Student: The site on this DUF192 domain-containing protein from Alphaproteobacteria mixes greasy side chains with charges of both signs. How can a 65-residue minibinder cover the grease without burying a charge unpaired?

The target sequence is MVRYFIAALVACSAAASLTACTSGSQTDTQPSAKFVPLSIQTAAGEHKFTVEVARTPEEQERGLMFRTSLAGDRGMIFPYDPPRPASFWMKNTLIPLDMIFIRKDGTIARIADNTTPESLEPVQSGEPVAAVLELAGGRAAELGIAEGDTVSWTG

The starting binder is QTKEERYRELMEFMKKSVASGTNVDFDILMEIYLLEKDMSPENQREFRRAFREYIKLMREKGLLQ

The two are predicted to dock like this:
């Protein structure tokens, strides 16, 4: 939601209906976070991650805001059902991220590499996507993850 | 306590934490954001500036990974 609403140049900037704040600490996780295994099949092989899932509007609004670190085998996935164009930004985001836009068939449509913390410039998927995956900035390049590679996760 | 009073209280806490070189808890930063997004453009600009100062300080102290 926040990443969706913060990209409000396209999406409605109406305030999320989030009425309660949750308690959290400086870690790779947030309270009530759900983690799933995720893999990316590349030309160089399979790479495995353990990612948080942001499903509700409130979770998507929060995203990775205010995090001070993100381990190289961690990330966050933002599922869309049904698929729709995504518009993401780095508002309130302290660390650089890779944004990976994933089609319904699991293939990567676009990668925005090493995005700039606090940038309000929206990053567009350019087509309908079924999910957006965020990894530590530079991680996709480090592992040779490219457009057309296949992402799979349980959910 | 009004939203304006809570926002001001948390902003003062954030600024003091920045001045003392201590981290601001995720919950505090998130609450400020949730309050300011519905406030005046002046409040929103105030938070933007304070947050940029926070990022600079955290980076200088090596606290961002």
């Amino acid at each position: 939601m926040v990443r969706y609403f913060i990209a409000a140049l396209v999406a409605c900037s109406a305030a999320a209906s989030l009425t309660a704040c949750t308690s959290g600490s400086q870690t790779d996780t947030q309270p009530s976070a759900k983690f799933v295994p995720l893999s990316i099949q590349t030309a160089a092989g399979e790479h495995k991650f353990t990612v948080e899932v942001a499903r509700t509007p409130e979770e998507q609004e929060r995203g990775l805001m205010f995090r001070t670190s993100l381990a190289g085998d961690r990330g966050m996935i933002f599922p869309y059902d049904p698929p729709r164009p995504a518009s993401f930004w780095m508002k309130n985001t302290l660390i650089p991220l890779d944004m990976i836009f994933i089609r319904k068939d699991g293939t990567i449509a676009r990668i925005a590499d090493n995005t700039t913390p606090e940038s309000l410039e929206p990053v567009q998927s350019g087509e309908p996507v079924a999910a957006v995956l965020e990894l530590a900035g530079g991680r996709a390049a480090e592992l040779g993850i490219a457009e057309g590679d296949t992402v799979s996760w349980t959910g | 306590q009004t939203k304006e009073e809570r926002y001001r209280e948390l902003m003062e806490f954030m600024k003091k934490s920045v001045a003392s070189g201590t981290n601001v808890d995720f919950d505090i930063l998130m609450e400020i954001y949730l309050l300011e997004k519905d406030m005046s453009p002046e409040n929103q600009r105030e938070f933007r500036r304070a947050f940029r100062e926070y990022i600079k300080l955290m980076r200088e102290k090596g606290l961002l990974q």

Tutor: We can follow that through the variants, comparing each with the best design so far. Every structure and every effect on binding here is a computational judgment, and none is measured.

Student: What does Met30Phe do, in the binder's second helix?

Tutor: It brings a large predicted gain and is carried forward. The starting design has no reliable docking position, whereas Phe30 lies against the target's Glu58, Glu61, Arg62, Met65 and Phe66. A rigid ring may anchor the helix among those greasy groups and the carbon stems of the charged residues.

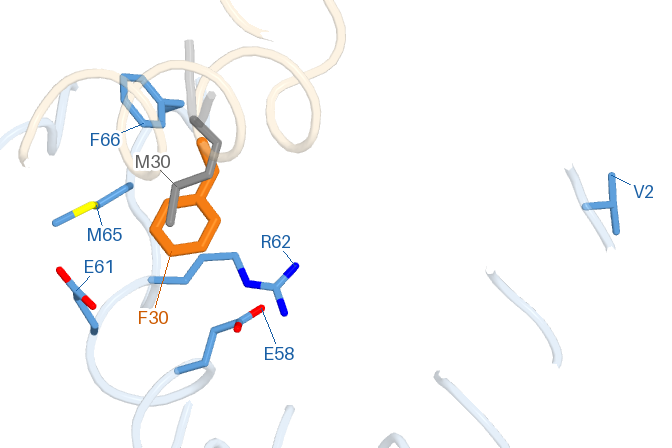
Met30Phe near the target's Glu58, Glu61, Arg62, Met65 and Phe66, with the old side chain gray, the new one orange and target residues blue. The close-ups each come from a single predicted structure, whose polar contacts are dashed; a bond that most other predictions lack is treated as absent in the text.

Student: And Phe51Trp, in the third helix?

Tutor: It underperforms badly in silico and is dropped. Like Phe51, tryptophan touches the target's Phe66 and Leu94, and it adds contact with Asn92 and a hydrogen bond to Glu118. More contact need not help: the larger ring may force an awkward fit.

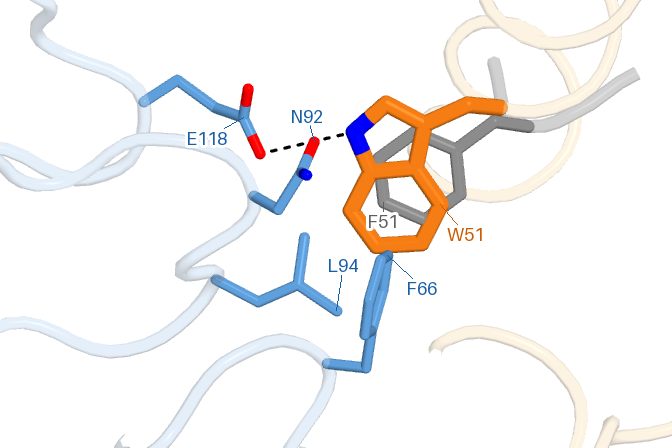
Phe51Trp with the target's Phe66, Asn92, Leu94 and Glu118.

Student: What about Leu29Met, in the second helix?

Tutor: The prediction hardly moves, so Leu29 stays. Both side chains rest on the target's Phe66, suggesting that either nonaromatic, greasy shape will do. A new hydrogen bond from the binder's Tyr33 to the target's Lys91 brings no net benefit.

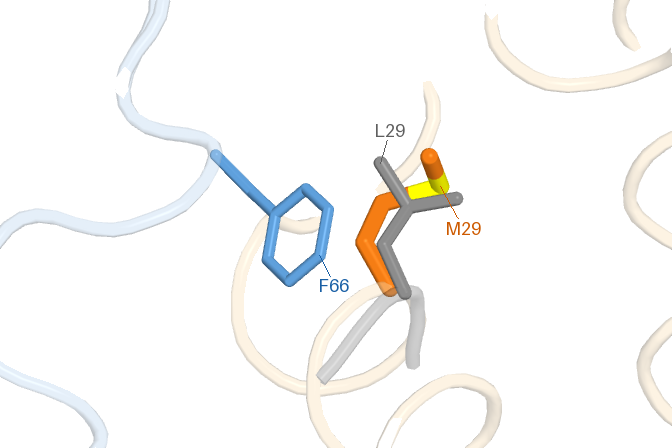
Leu29Met beside the target's Phe66.

Student: And Leu29Phe?

Tutor: That is a large predicted loss, and leucine remains. The ring still meets the target's Phe66, but the binder's Arg48 loses its hydrogen bond to the target's Asn92. Stiff bulk here may unsettle the fit elsewhere.

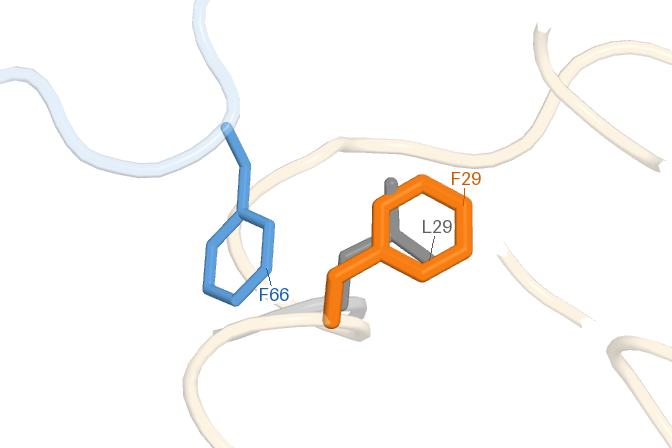
Leu29Phe beside the target's Phe66, with the old binder overlaid on the new pose.

Student: How does Lys37Ile fare, further along that helix?

Tutor: It falls far behind in silico and is discarded. Lys37 forms a salt bridge with the target's Glu61, which the short, uncharged isoleucine only grazes. That acid probably needs a positive partner with enough reach.

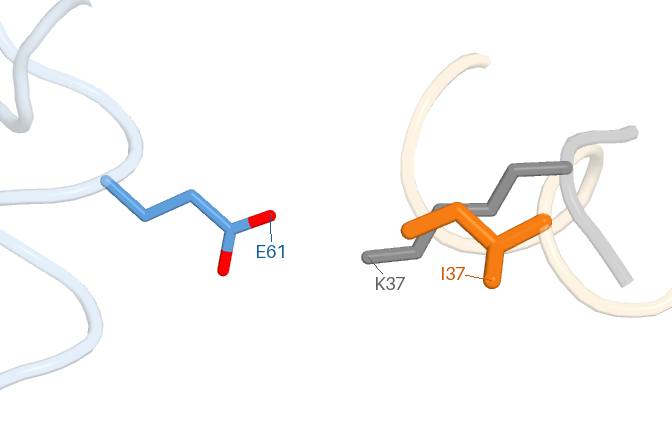
Lys37Ile beside the target's Glu61.

Student: What happens with Phe51Val?

Tutor: It outperforms in silico and becomes the best design so far. Valine keeps the contact with the target's Phe66 and gives up Leu94, which the binder's Tyr54 now touches. Together with the tryptophan result, this suggests that less bulk lets the third helix settle better.

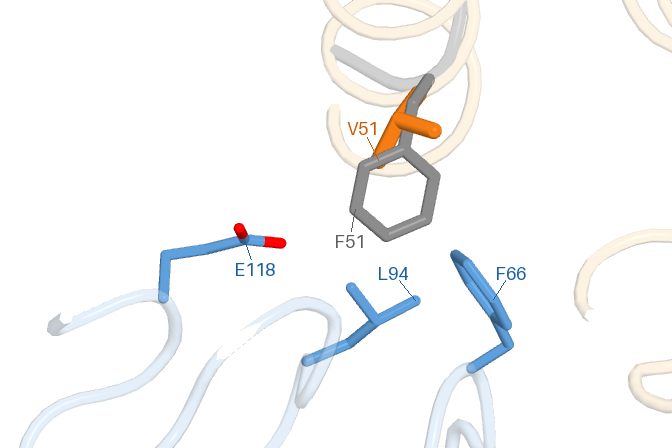
Phe51Val with the target's Phe66, Leu94 and Glu118, the old binder overlaid on the new pose.

Student: What about Tyr7Phe, Met11Leu and Phe26Glu together?

Tutor: They give a predicted loss and are set aside. In the second helix, Glu26 keeps phenylalanine's contacts with the target's Phe66 and Arg67 and adds salt bridges to Arg62 and Arg67. Positions 7 and 11, in the first helix, have no lasting target contact before or after. The contacts don't explain the loss.

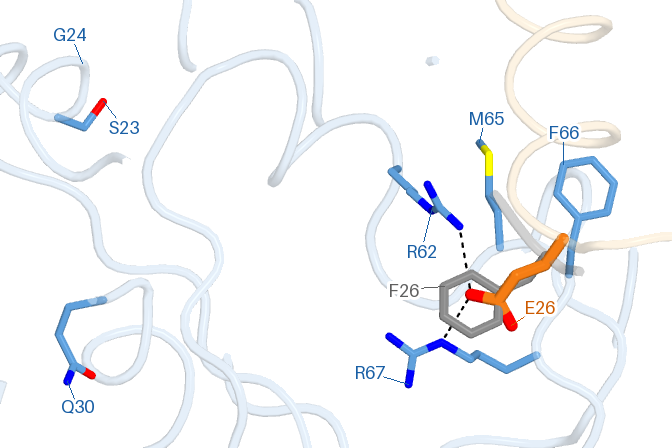
Phe26Glu near the target's Arg62, Met65, Phe66 and Arg67.

Student: And Phe26Ile, Leu29Trp and Gln65His?

Tutor: This variant underperforms in silico and is not kept. Ile26 still touches the target's Phe66 and Arg67, and Trp29 still touches Phe66. At the binder's tail, His65 retains the contact with the target's Ser69 and the backbone hydrogen bond to Thr68. The ring at 29 is a suspect, given Leu29Phe, but it isn't isolated.

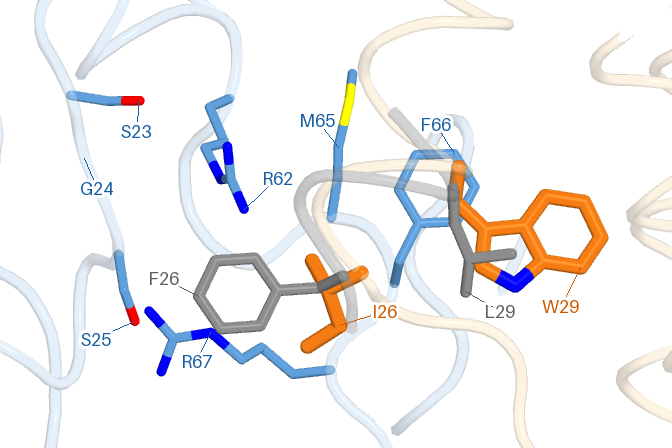
Phe26Ile and Leu29Trp near the target's Arg62, Met65, Phe66 and Arg67.

Student: How about Phe26Leu, Leu29Tyr and Ile55Ser?

Tutor: The result is a predicted loss, so none is adopted. Positions 26 and 29 keep their partners. In the third helix, Ile55 touches the target's Leu94 and Glu118, while serine reaches only Leu94. Thinner greasy cover there, or another ring at 29, could be responsible.

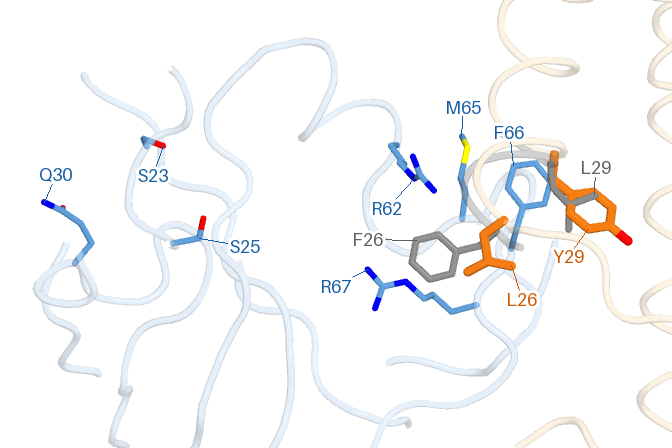
Phe26Leu and Leu29Tyr near the target's Arg62, Met65, Phe66 and Arg67.

Student: What does Leu63Met do in the binder's tail?

Tutor: It comes out level in silico, and leucine stays. Either residue merely brushes the target's Thr68, so this position seems peripheral, although the binder shifts and its Leu64 loses contact with the target's Leu94.

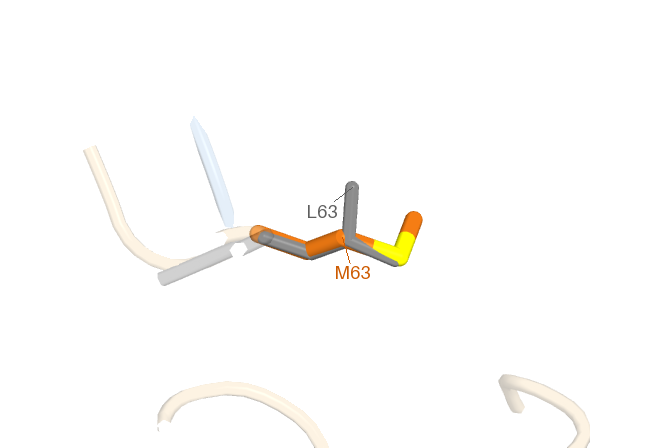
Leu63Met, with the old binder overlaid on the new pose and no target residue near enough to draw.

Student: And Phe26Glu alone?

Tutor: There is no appreciable predicted change, so it is not adopted. Glutamate still touches the target's Phe66 and swaps packing against Arg67 for salt bridges to Arg62 and Arg67. Those may just repay the lost ring and the cost of shedding water. The earlier loss with Glu26 therefore probably involves the first-helix replacements.

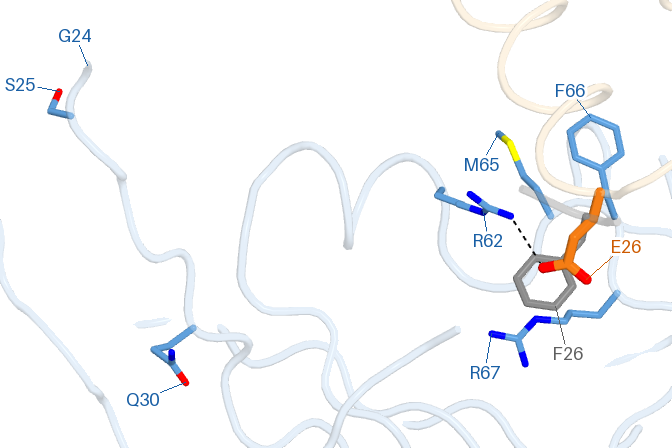
Phe26Glu with the target's Arg62, Met65, Phe66 and Arg67.

Student: What about Arg48Phe, in the third helix?

Tutor: A large predicted loss rules it out. In this pose neither residue holds a stable contact with the target, so the contacts offer no explanation.

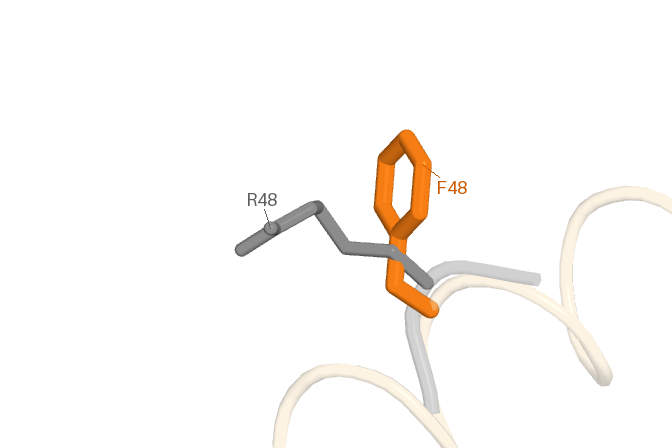
Arg48Phe, with no target residue near enough to draw.

Student: What comes of Phe26Glu, Tyr33His and Met58Leu together?

Tutor: They outperform in silico and are all carried forward. Glu26 again pairs with the target's Arg62 and Arg67. Tyr33 packs against the target's Glu61, Met65, Phe66 and Lys91, while His33 keeps the last three and hydrogen-bonds to Glu61 and Asn92. Leu58, like methionine, touches the target's Thr68. Elsewhere, the binder's Glu36 gains a salt bridge to Lys91, and its Leu64 leaves Leu94. A compact polar ring plausibly suits the mixed surface around position 33, but no single replacement can take the credit.

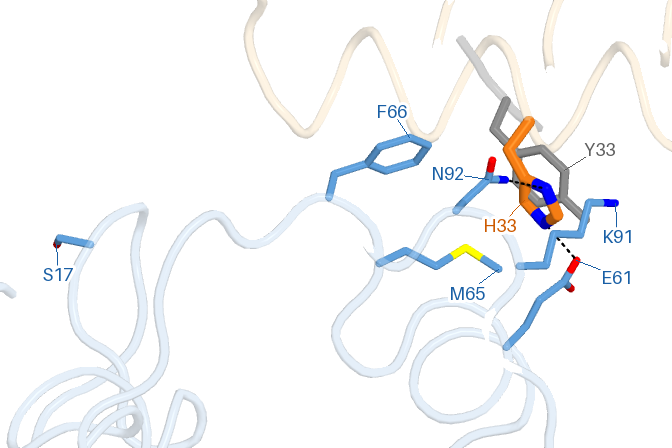
Tyr33His among the target's Glu61, Met65, Phe66, Lys91 and Asn92.

Student: And Phe30Tyr, His33Leu and Leu34Asn, all in the second helix?

Tutor: That variant underperforms by a wide margin in silico and is dropped. Tyr30 loses the target's Glu58. Leu33 keeps Met65 and Phe66, but loses Lys91 and both hydrogen bonds. Asn34 gives up leucine's faint contact with Glu61. The missing polar links may matter, though the effects can't be separated.

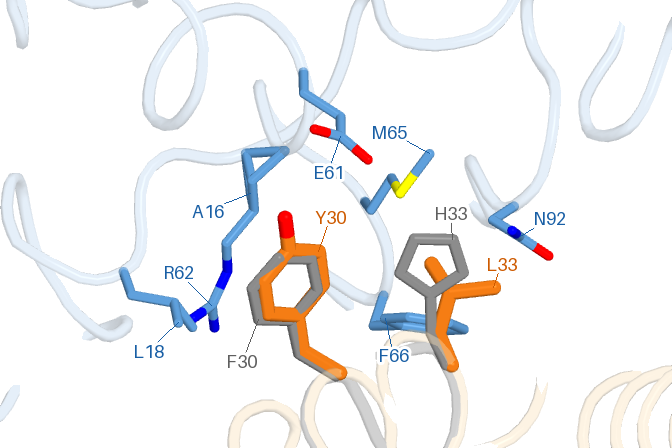
Phe30Tyr and His33Leu near the target's Glu61, Arg62, Met65, Phe66 and Asn92, with the old binder overlaid on the new pose.

Student: What about Glu26Phe, Phe30Met and Phe47Tyr?

Tutor: They bring a predicted loss and are not kept. Phe26 packs against the target's Arg62 and Phe66 but cannot make salt bridges, and Met30 loses Glu58. In the third helix, Tyr47 leaves Phe66 to hydrogen-bond with Asn92. The binder's Asp27 also loses its salt bridge to Arg62, and His33 its contact with Phe66. Weaker cover of Phe66 and the lost charge pairs may both contribute.

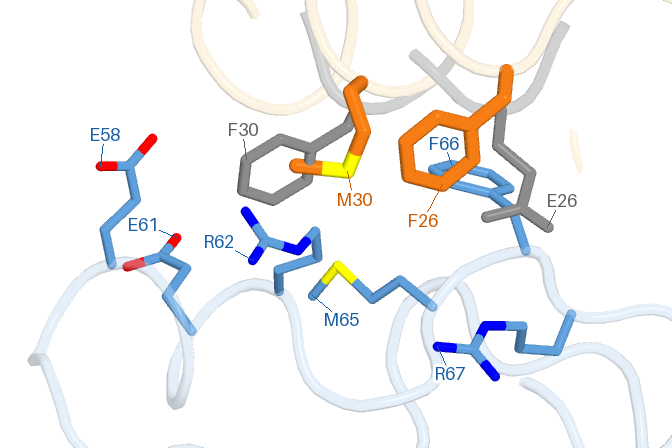
Phe30Met and Glu26Phe near the target's Glu58, Glu61, Arg62, Met65, Phe66 and Arg67.

Student: And Arg45Glu, in the third helix?

Tutor: Predicted binding is essentially unchanged, and arginine stays. Neither residue maintains a target contact, which may be why reversing the charge is tolerated.

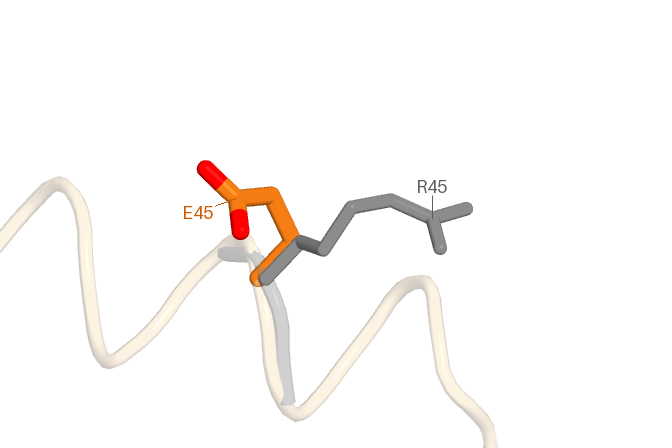
Arg45Glu, with no target residue near enough to draw.

Student: Which design comes out best overall?

Tutor: The one carrying Phe26Glu, Met30Phe, Tyr33His, Phe51Val and Met58Leu. It far outperforms the start in silico, and its interface is predicted with confidence.

Its sequence is QTKEERYRELMEFMKKSVASGTNVDEDILFEIHLLEKDMSPENQREFRRAVREYIKLLREKGLLQ

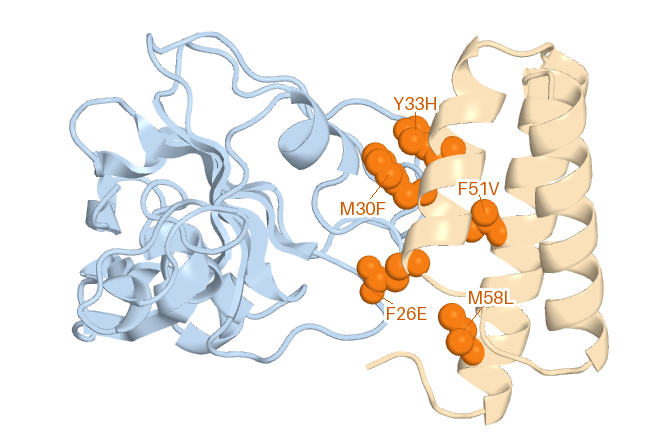
The final complex, with the target pale blue, the binder pale orange and side chains that differ from the start as orange spheres.

Student: So what does this target want from a binder?

Tutor: The predictions favor a greasy center bordered by matched charges. The binder's Phe30, Leu29 and Phe47 gather around the target's Phe66, with the clearest evidence for phenylalanine at 30 and a nonaromatic side chain at 29. Position 51 does best small, while Ile55 covers the target's Leu94.

At the border, they favor a long positive side chain at 37 for the target's Glu61. The best design also has a polar ring at 33 bridging Glu61 and Asn92, acids at 26 and 27 facing the target's arginines, and Glu36 paired with Lys91, though none of these is shown to help alone. Its Leu58, Leu64 and Gln65 hold the target's Thr68 region.

The predictions argue against aromatic bulk at 29 or 51, removing the charge at 37, and phenylalanine in place of Arg48, even though that arginine makes no lasting target contact in the best design.